Antibody variants against ribosomal protein bS18

The target was bS18, a protein of the bacterial small ribosomal subunit. Its site combined a hydrophobic patch with exposed backbone and a polar rim, spread over helices and loops. The binder was an antibody Fv. All structures and binding outcomes here came from computational prediction, and none was measured in the laboratory.

Target sequence: MMRRRKECRFCVEHGEEITPFAGYLSGFLTEKGKIVSRRTTGICARHQRKLTSAIKQARNLGILPYIER

Starting antibody: VH: QVQLVQSGAEVKKPGSSVKVSCKASGYTFTKSAISWVRQAPGQGLEYLGIINPNPPLANYNEKFKGRVTITADKSTSTAYMELSSLRSEDTAVYYCARDEIIGGYFDQNMDVWGQGTMVTVSS VL: DVVMTQSPLSLPVTLGQPASISCRSSQSLVEFNGETVLYWFQQRPGQSPRRLIYKASNLASGVPDRFSGSGSGTDFTLKISRVEAEDVGVYYCMQGFTSTVTFGQGTKLEIK

Residues are numbered sequentially along each chain, without an antibody numbering scheme. In the starting model, the heavy-chain loops CDR-H2 and CDR-H3 covered target Phe21, Leu61 and Ile63, while the light-chain loops CDR-L1 and CDR-L3 lay along target Glu16, Gly23, Tyr24 and Gly27. Each trial was compared with the working design, the best variant up to that point.

Trial 1. Heavy-chain p.Pro55Trp replaced a CDR-H2 proline that rested against target Leu61. The variant ranked worse and could not be placed reliably on the target. The indole may have been too large, or the loop may have needed proline's rigidity.

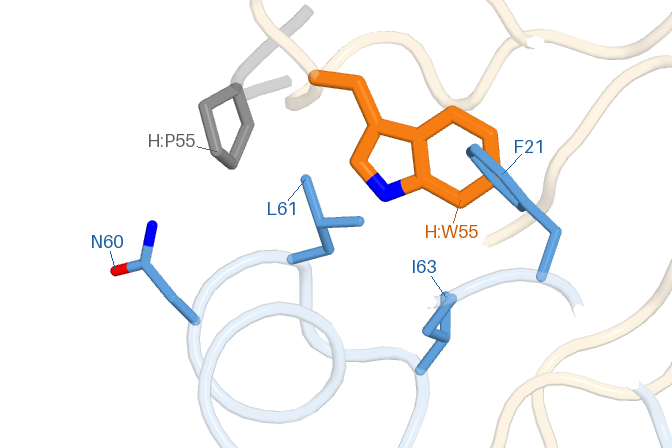
Heavy-chain p.Pro55Trp is overlaid on the earlier pose, with the old side chain gray, the new one orange, and target residues including Phe21 and Leu61 blue. Here and below, any dashes link polar atoms that lie close in one sampled model; some don't hold up in repeat predictions, and the text doesn't count them.

Trial 2. Light-chain p.Thr98Ile changed a CDR-L3 threonine that touched and hydrogen-bonded to target Glu16. Computed binding went down, leaving no dependable model of the complex. Isoleucine has no hydroxyl, which probably made it a poor neighbor for a carboxylate.

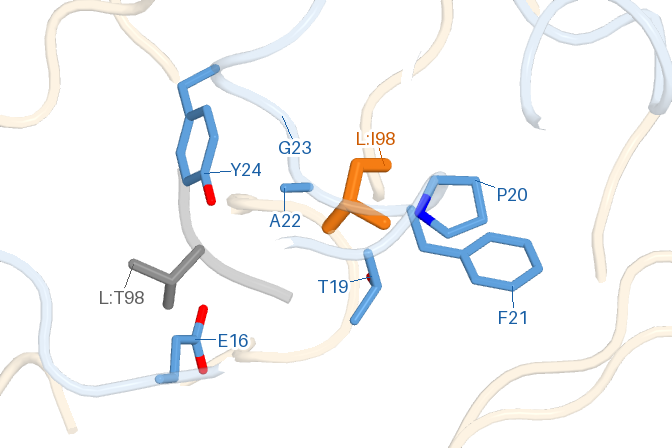
Light-chain p.Thr98Ile is overlaid on the earlier pose near target Glu16, Thr19 and Tyr24.

Trial 3. Heavy-chain p.Ala58Gly trimmed a CDR-H2 alanine that only grazed target Phe21. The substitution was predicted to be tolerated, without gain, and was not kept. Glycine remained just as peripheral, although heavy-chain Tyr105 picked up a contact with target Leu64. The methyl group apparently contributed little.

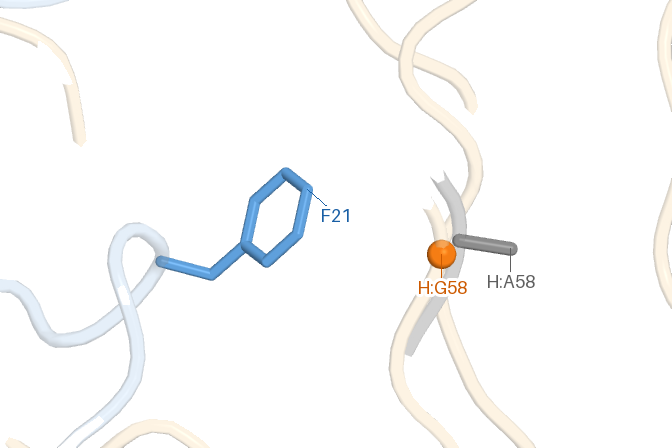
Heavy-chain p.Ala58Gly is shown beside target Phe21.

Trial 4. Heavy-chain p.Tyr105Asn removed a CDR-H3 ring that lay across target Ser26, Leu29 and Pro65. This was predicted to diminish binding. The new contacts were uncertain, but a short amide plausibly could not cover the same surface.

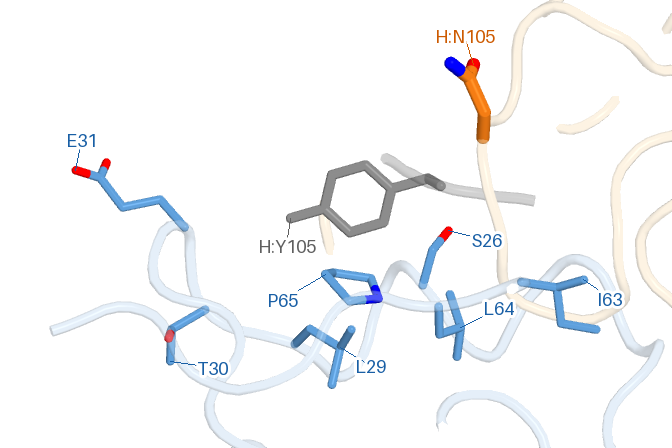
Heavy-chain p.Tyr105Asn is superimposed on the earlier pose with target Ser26, Leu29 and Pro65.

Trial 5. Heavy-chain p.Ala58Phe put an aromatic ring where alanine had brushed target Phe21. It ranked worse, and its position on the target was unresolved. Since glycine had been tolerated, a lack of room seemed the likeliest cause.

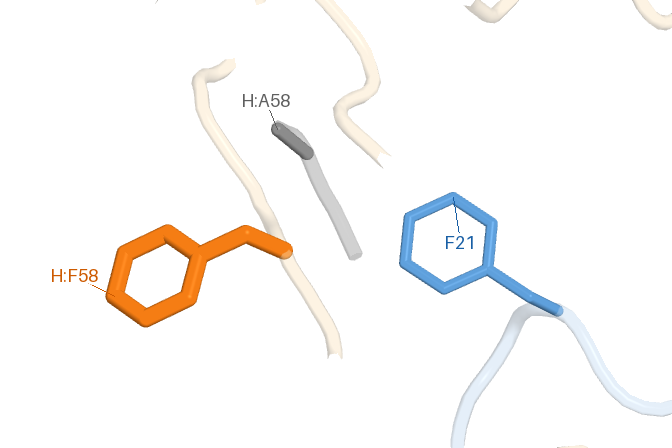
Heavy-chain p.Ala58Phe appears with target Phe21.

Trial 6. Light-chain p.Thr100Tyr enlarged a CDR-L3 residue in marginal contact with target Glu16. Computed binding was essentially unchanged, so threonine stayed. The tyrosine hydrogen-bonded to target Glu17, and light-chain Ser99 to that residue's backbone. These bonds may merely have replaced similar ones to water.

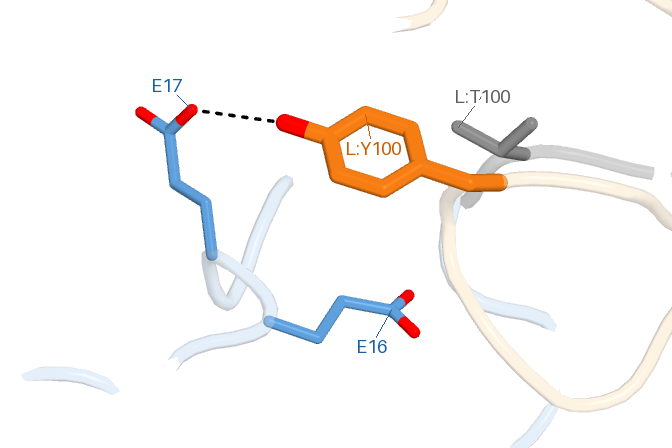
Light-chain p.Thr100Tyr is shown with target Glu16 and Glu17.

Trial 7. Heavy-chain p.Phe106Val shrank a CDR-H3 residue that packed against target Phe21 and Ile63 and shared a backbone hydrogen bond with the latter. The change was expected to reduce affinity. No trustworthy pose emerged, but valine was probably too short to span both hydrophobic side chains.

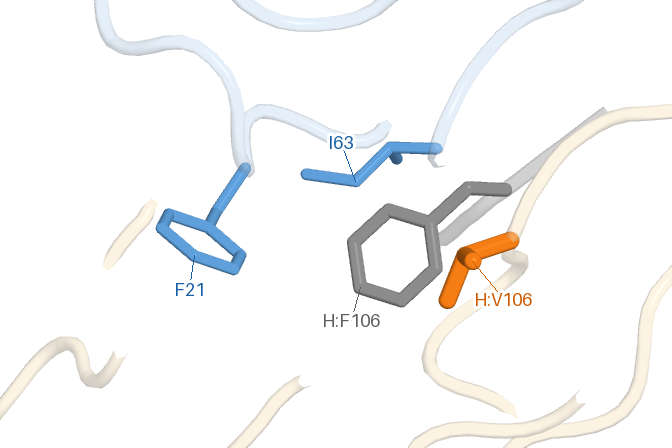
Heavy-chain p.Phe106Val is drawn beside target Phe21 and Ile63.

Trial 8. Light-chain p.Ser99Arg replaced a CDR-L3 serine that hydrogen-bonded to target Thr19 and, through its backbone, to target Glu16. It was predicted to be damaging, and the binding geometry became uncertain. Despite the acidic residues nearby, arginine may not have fitted a space suited to serine.

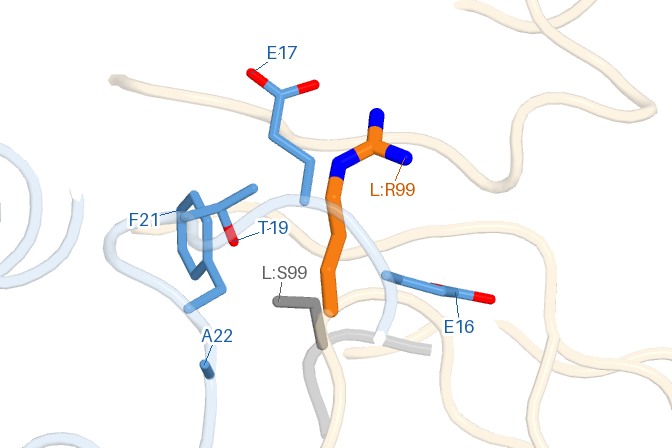
Light-chain p.Ser99Arg appears near target Glu16, Glu17 and Thr19.

Trial 9. Heavy-chain p.Leu57Val shortened a CDR-H2 side chain touching target Phe21 and Leu61. The variant ranked about level with the working design and was set aside. Valine reached both partners, suggesting that a smaller aliphatic group sufficed.

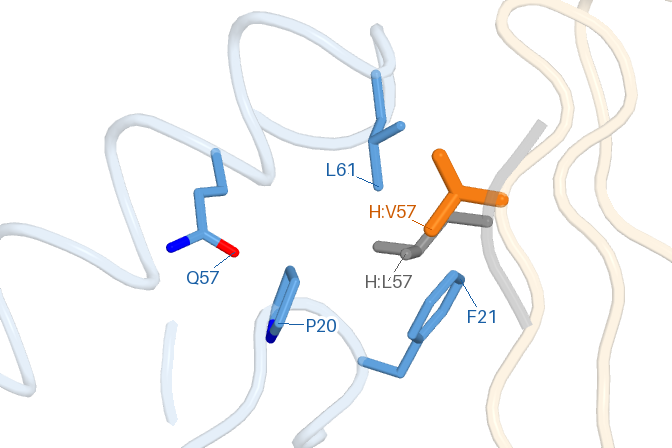
Heavy-chain p.Leu57Val is shown with target Pro20, Phe21, Gln57 and Leu61.

Trial 10. Heavy-chain p.Tyr105Lys exchanged the ring over target Ser26, Leu29 and Pro65 for a flexible cation. Computed binding held roughly steady, and tyrosine was retained. The pose was too uncertain to assign contacts, though lysine's long methylene chain might have stood in for the ring better than asparagine had.

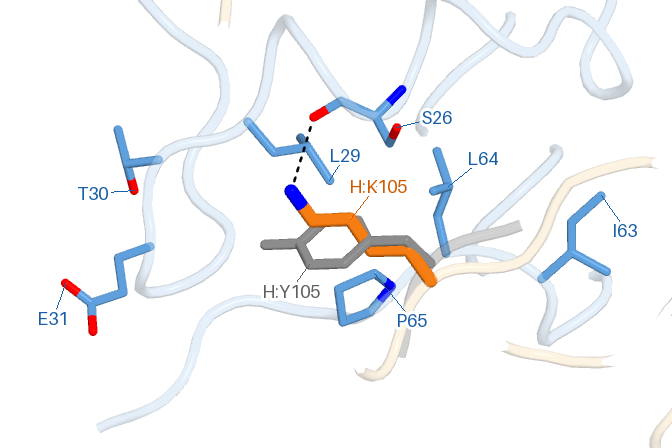
Heavy-chain p.Tyr105Lys is drawn near target Ser26, Leu29, Glu31 and Pro65.

Trial 11. Heavy-chain p.Ile50Tyr altered a CDR-H2 residue seated against target Phe21. The variant ranked worse and gave no reliable complex. A longer, rigid phenol could have crowded the space that the target's ring occupied.

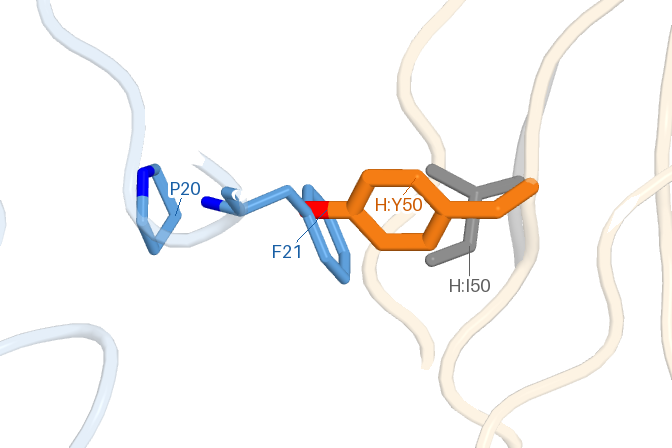
Heavy-chain p.Ile50Tyr is overlaid on the earlier pose beside target Pro20 and Phe21.

Trial 12. Heavy-chain p.Tyr105Glu placed an acid where tyrosine had covered target Ser26, Leu29 and Pro65. Computed binding fell, and the new contacts could not be established. As with asparagine, lost nonpolar surface was a plausible cause, perhaps compounded by repulsion from target Glu31.

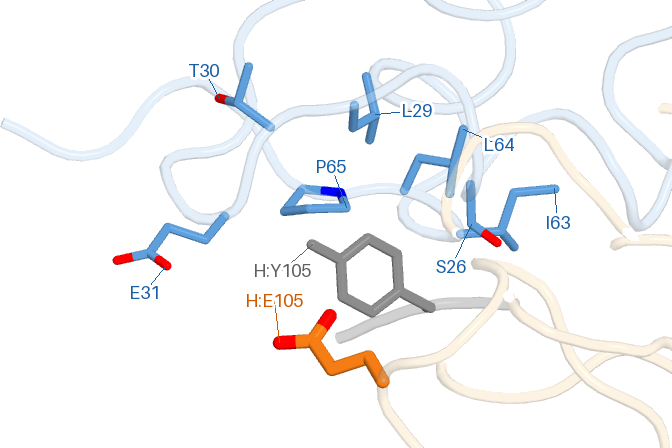
Heavy-chain p.Tyr105Glu is superimposed on the earlier pose with target Ser26, Leu29, Glu31 and Pro65.

Trial 13. Heavy-chain p.Ala33Leu extended a CDR-H1 residue that had no consistent contact with the target. It ranked far better and became the working design. Leucine reached target Phe21 and Ile63, probably filling a gap over the hydrophobic patch. Heavy-chain Asn52 traded packing against target Leu61 for a hydrogen bond to its backbone, heavy-chain Tyr105 met target Leu64, and light-chain Phe32 met target Phe28. A backbone bond between light-chain Gly96 and target Gly23 was lost.

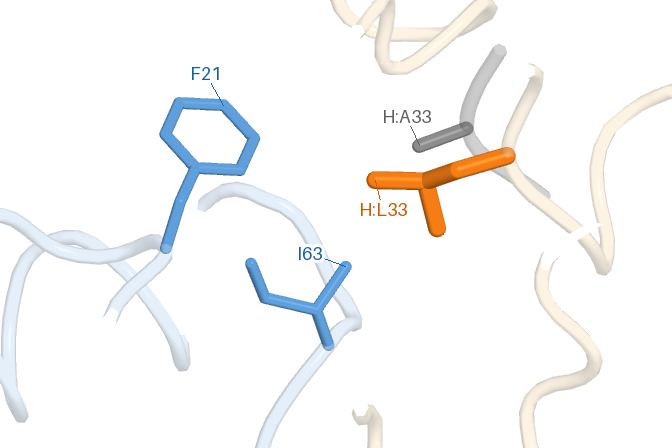
Heavy-chain p.Ala33Leu is shown with target Phe21 and Ile63.

Trial 14. Heavy-chain p.Gly104Leu added a side chain to a CDR-H3 glycine that shared a backbone hydrogen bond with target Leu64. This was predicted to diminish binding. Leucine touched target Pro65, but that bond disappeared, as did the one between heavy-chain Phe106 and target Ile63. Heavy-chain Tyr105 also left target Leu64 and Pro65. The loop seemed to need glycine to lie along the target backbone, and new contacts elsewhere did not compensate.

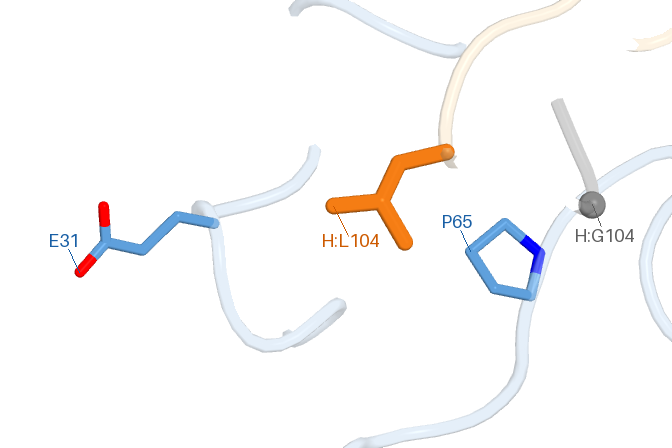
Heavy-chain p.Gly104Leu appears near target Glu31 and Pro65, with the earlier binder overlaid on the new pose.

Trial 15. Heavy-chain p.Tyr105Glu was tried again, now with the tyrosine contacting target Ser26, Leu29, Leu64 and Pro65. It ranked about the same and was not carried forward. Glutamate touched only Ser26, and hydrogen bonds shifted: heavy-chain Phe106 switched from target Ile63 to Ser26, light-chain Glu31 released that serine, and light-chain Gln27 reached target Glu13. Heavy-chain Leu33, the only difference from trial 12, may have anchored the complex enough to make the ring dispensable.

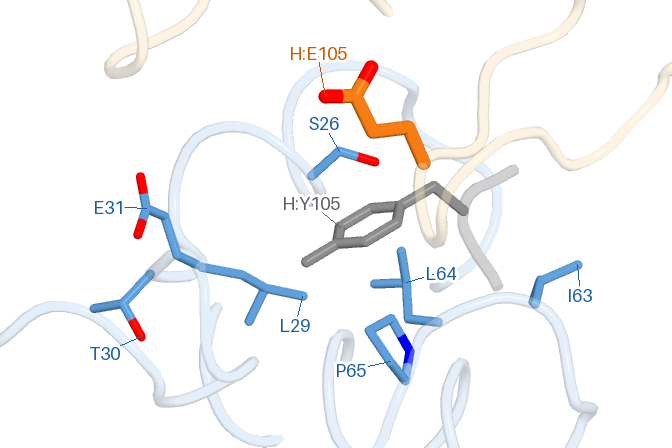
Heavy-chain p.Tyr105Glu is drawn with target Ser26, Leu29, Leu64 and Pro65.

Trial 16. Heavy-chain p.Phe106Tyr added a hydroxyl to the ring lying against target Phe21 and Ile63. It was predicted to be tolerated but no better, so phenylalanine remained. Tyrosine preserved the contacts and hydrogen-bonded to the backbone of target Phe21. The cost of desolvating the hydroxyl may have cancelled that gain.

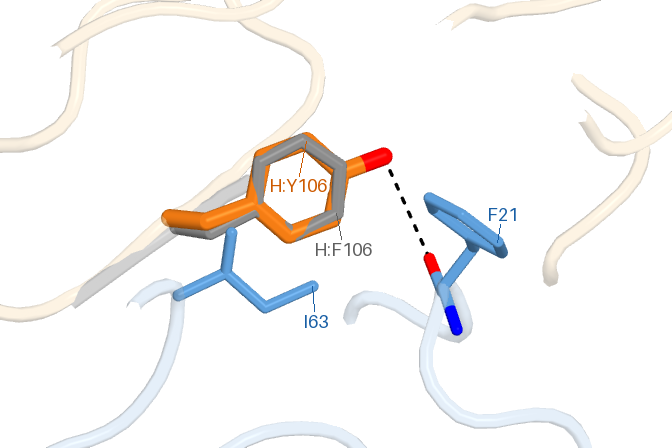
Heavy-chain p.Phe106Tyr appears beside target Phe21 and Ile63.

Trial 17. Light-chain p.Val37Phe enlarged a CDR-L1 residue with no stable partner on the target. The substitution was expected to enhance affinity and joined the working design. The ring settled on target Gly23, where the absence of a side chain probably left room for it. Light-chain Glu31 exchanged its hydrogen bonds to target Ser26 and Gly27 for a salt bridge with target Arg9. Heavy-chain Asn52 regained its packing against target Leu61, while light-chain Phe32 lost touch with target Thr40.

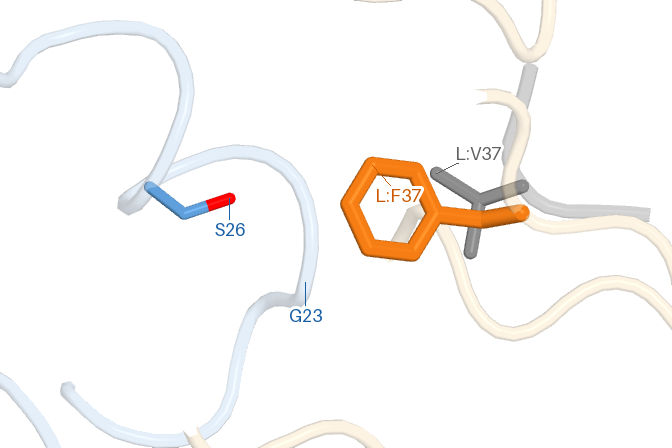
Light-chain p.Val37Phe is shown with target Gly23 and Ser26.

Trial 18. Light-chain p.Glu31Ala removed the CDR-L1 glutamate that paired with target Arg9 and leaned on target Tyr24 and Gly27. Computed binding went up, and the substitution was kept. Alanine retained only the Tyr24 contact, but the backbones of light-chain Ser28 and Val30 now hydrogen-bonded to target Arg9, and light-chain Phe32 recovered target Thr40. The smaller residue may have let the loop sit closer without partly burying a charge.

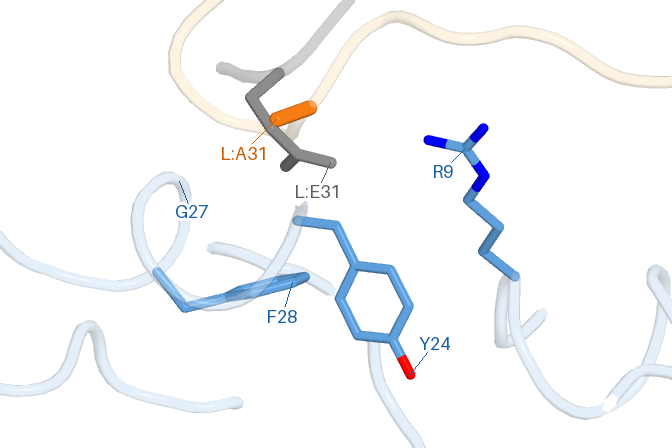
Light-chain p.Glu31Ala is drawn with target Arg9, Tyr24, Gly27 and Phe28.

The best design overall carried heavy-chain p.Ala33Leu and light-chain p.Glu31Ala + p.Val37Phe. It ranked far better than the start, and its interface was predicted with confidence.

Final antibody: VH: QVQLVQSGAEVKKPGSSVKVSCKASGYTFTKSLISWVRQAPGQGLEYLGIINPNPPLANYNEKFKGRVTITADKSTSTAYMELSSLRSEDTAVYYCARDEIIGGYFDQNMDVWGQGTMVTVSS VL: DVVMTQSPLSLPVTLGQPASISCRSSQSLVAFNGETFLYWFQQRPGQSPRRLIYKASNLASGVPDRFSGSGSGTDFTLKISRVEAEDVGVYYCMQGFTSTVTFGQGTKLEIK

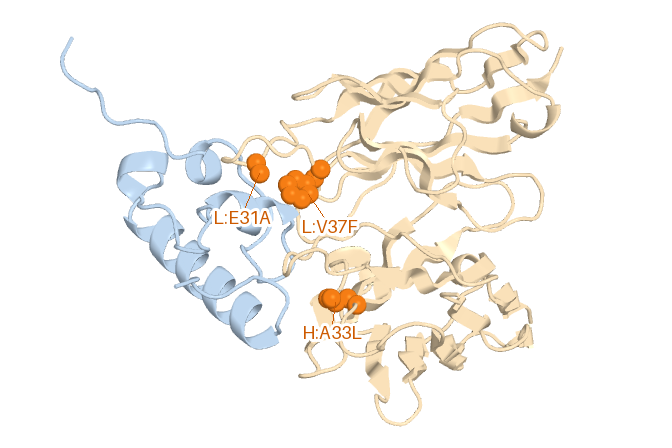
The final complex is shown with the target pale blue, the antibody pale orange, and side chains that differ from the start as orange spheres.

The predictions favored, above all, close hydrophobic coverage of target Phe21, Leu61 and Ile63. On the heavy chain, that meant leucine at 33, phenylalanine or tyrosine at 106, and leucine or valine at 57, supported by Ile50 and Pro55. Heavy-chain Gly104 appeared to preserve backbone pairing, while Tyr105 mattered less once Leu33 was present. On the light chain, they favored an aromatic ring at 37 over target Gly23, a small neutral residue at 31 beside target Tyr24, and small hydroxyl residues at 98 and 99 facing target Glu16 and Thr19.

They disfavored added bulk at heavy-chain 50, 55, 58 and 104, a small side chain at heavy-chain 106, isoleucine at light-chain 98 and arginine at light-chain 99. Extra side-chain hydrogen bonds brought no clear computed benefit, and one salt bridge proved expendable. The models rewarded nonpolar side chains sized to the available space, with the loops free to hydrogen-bond through their backbones.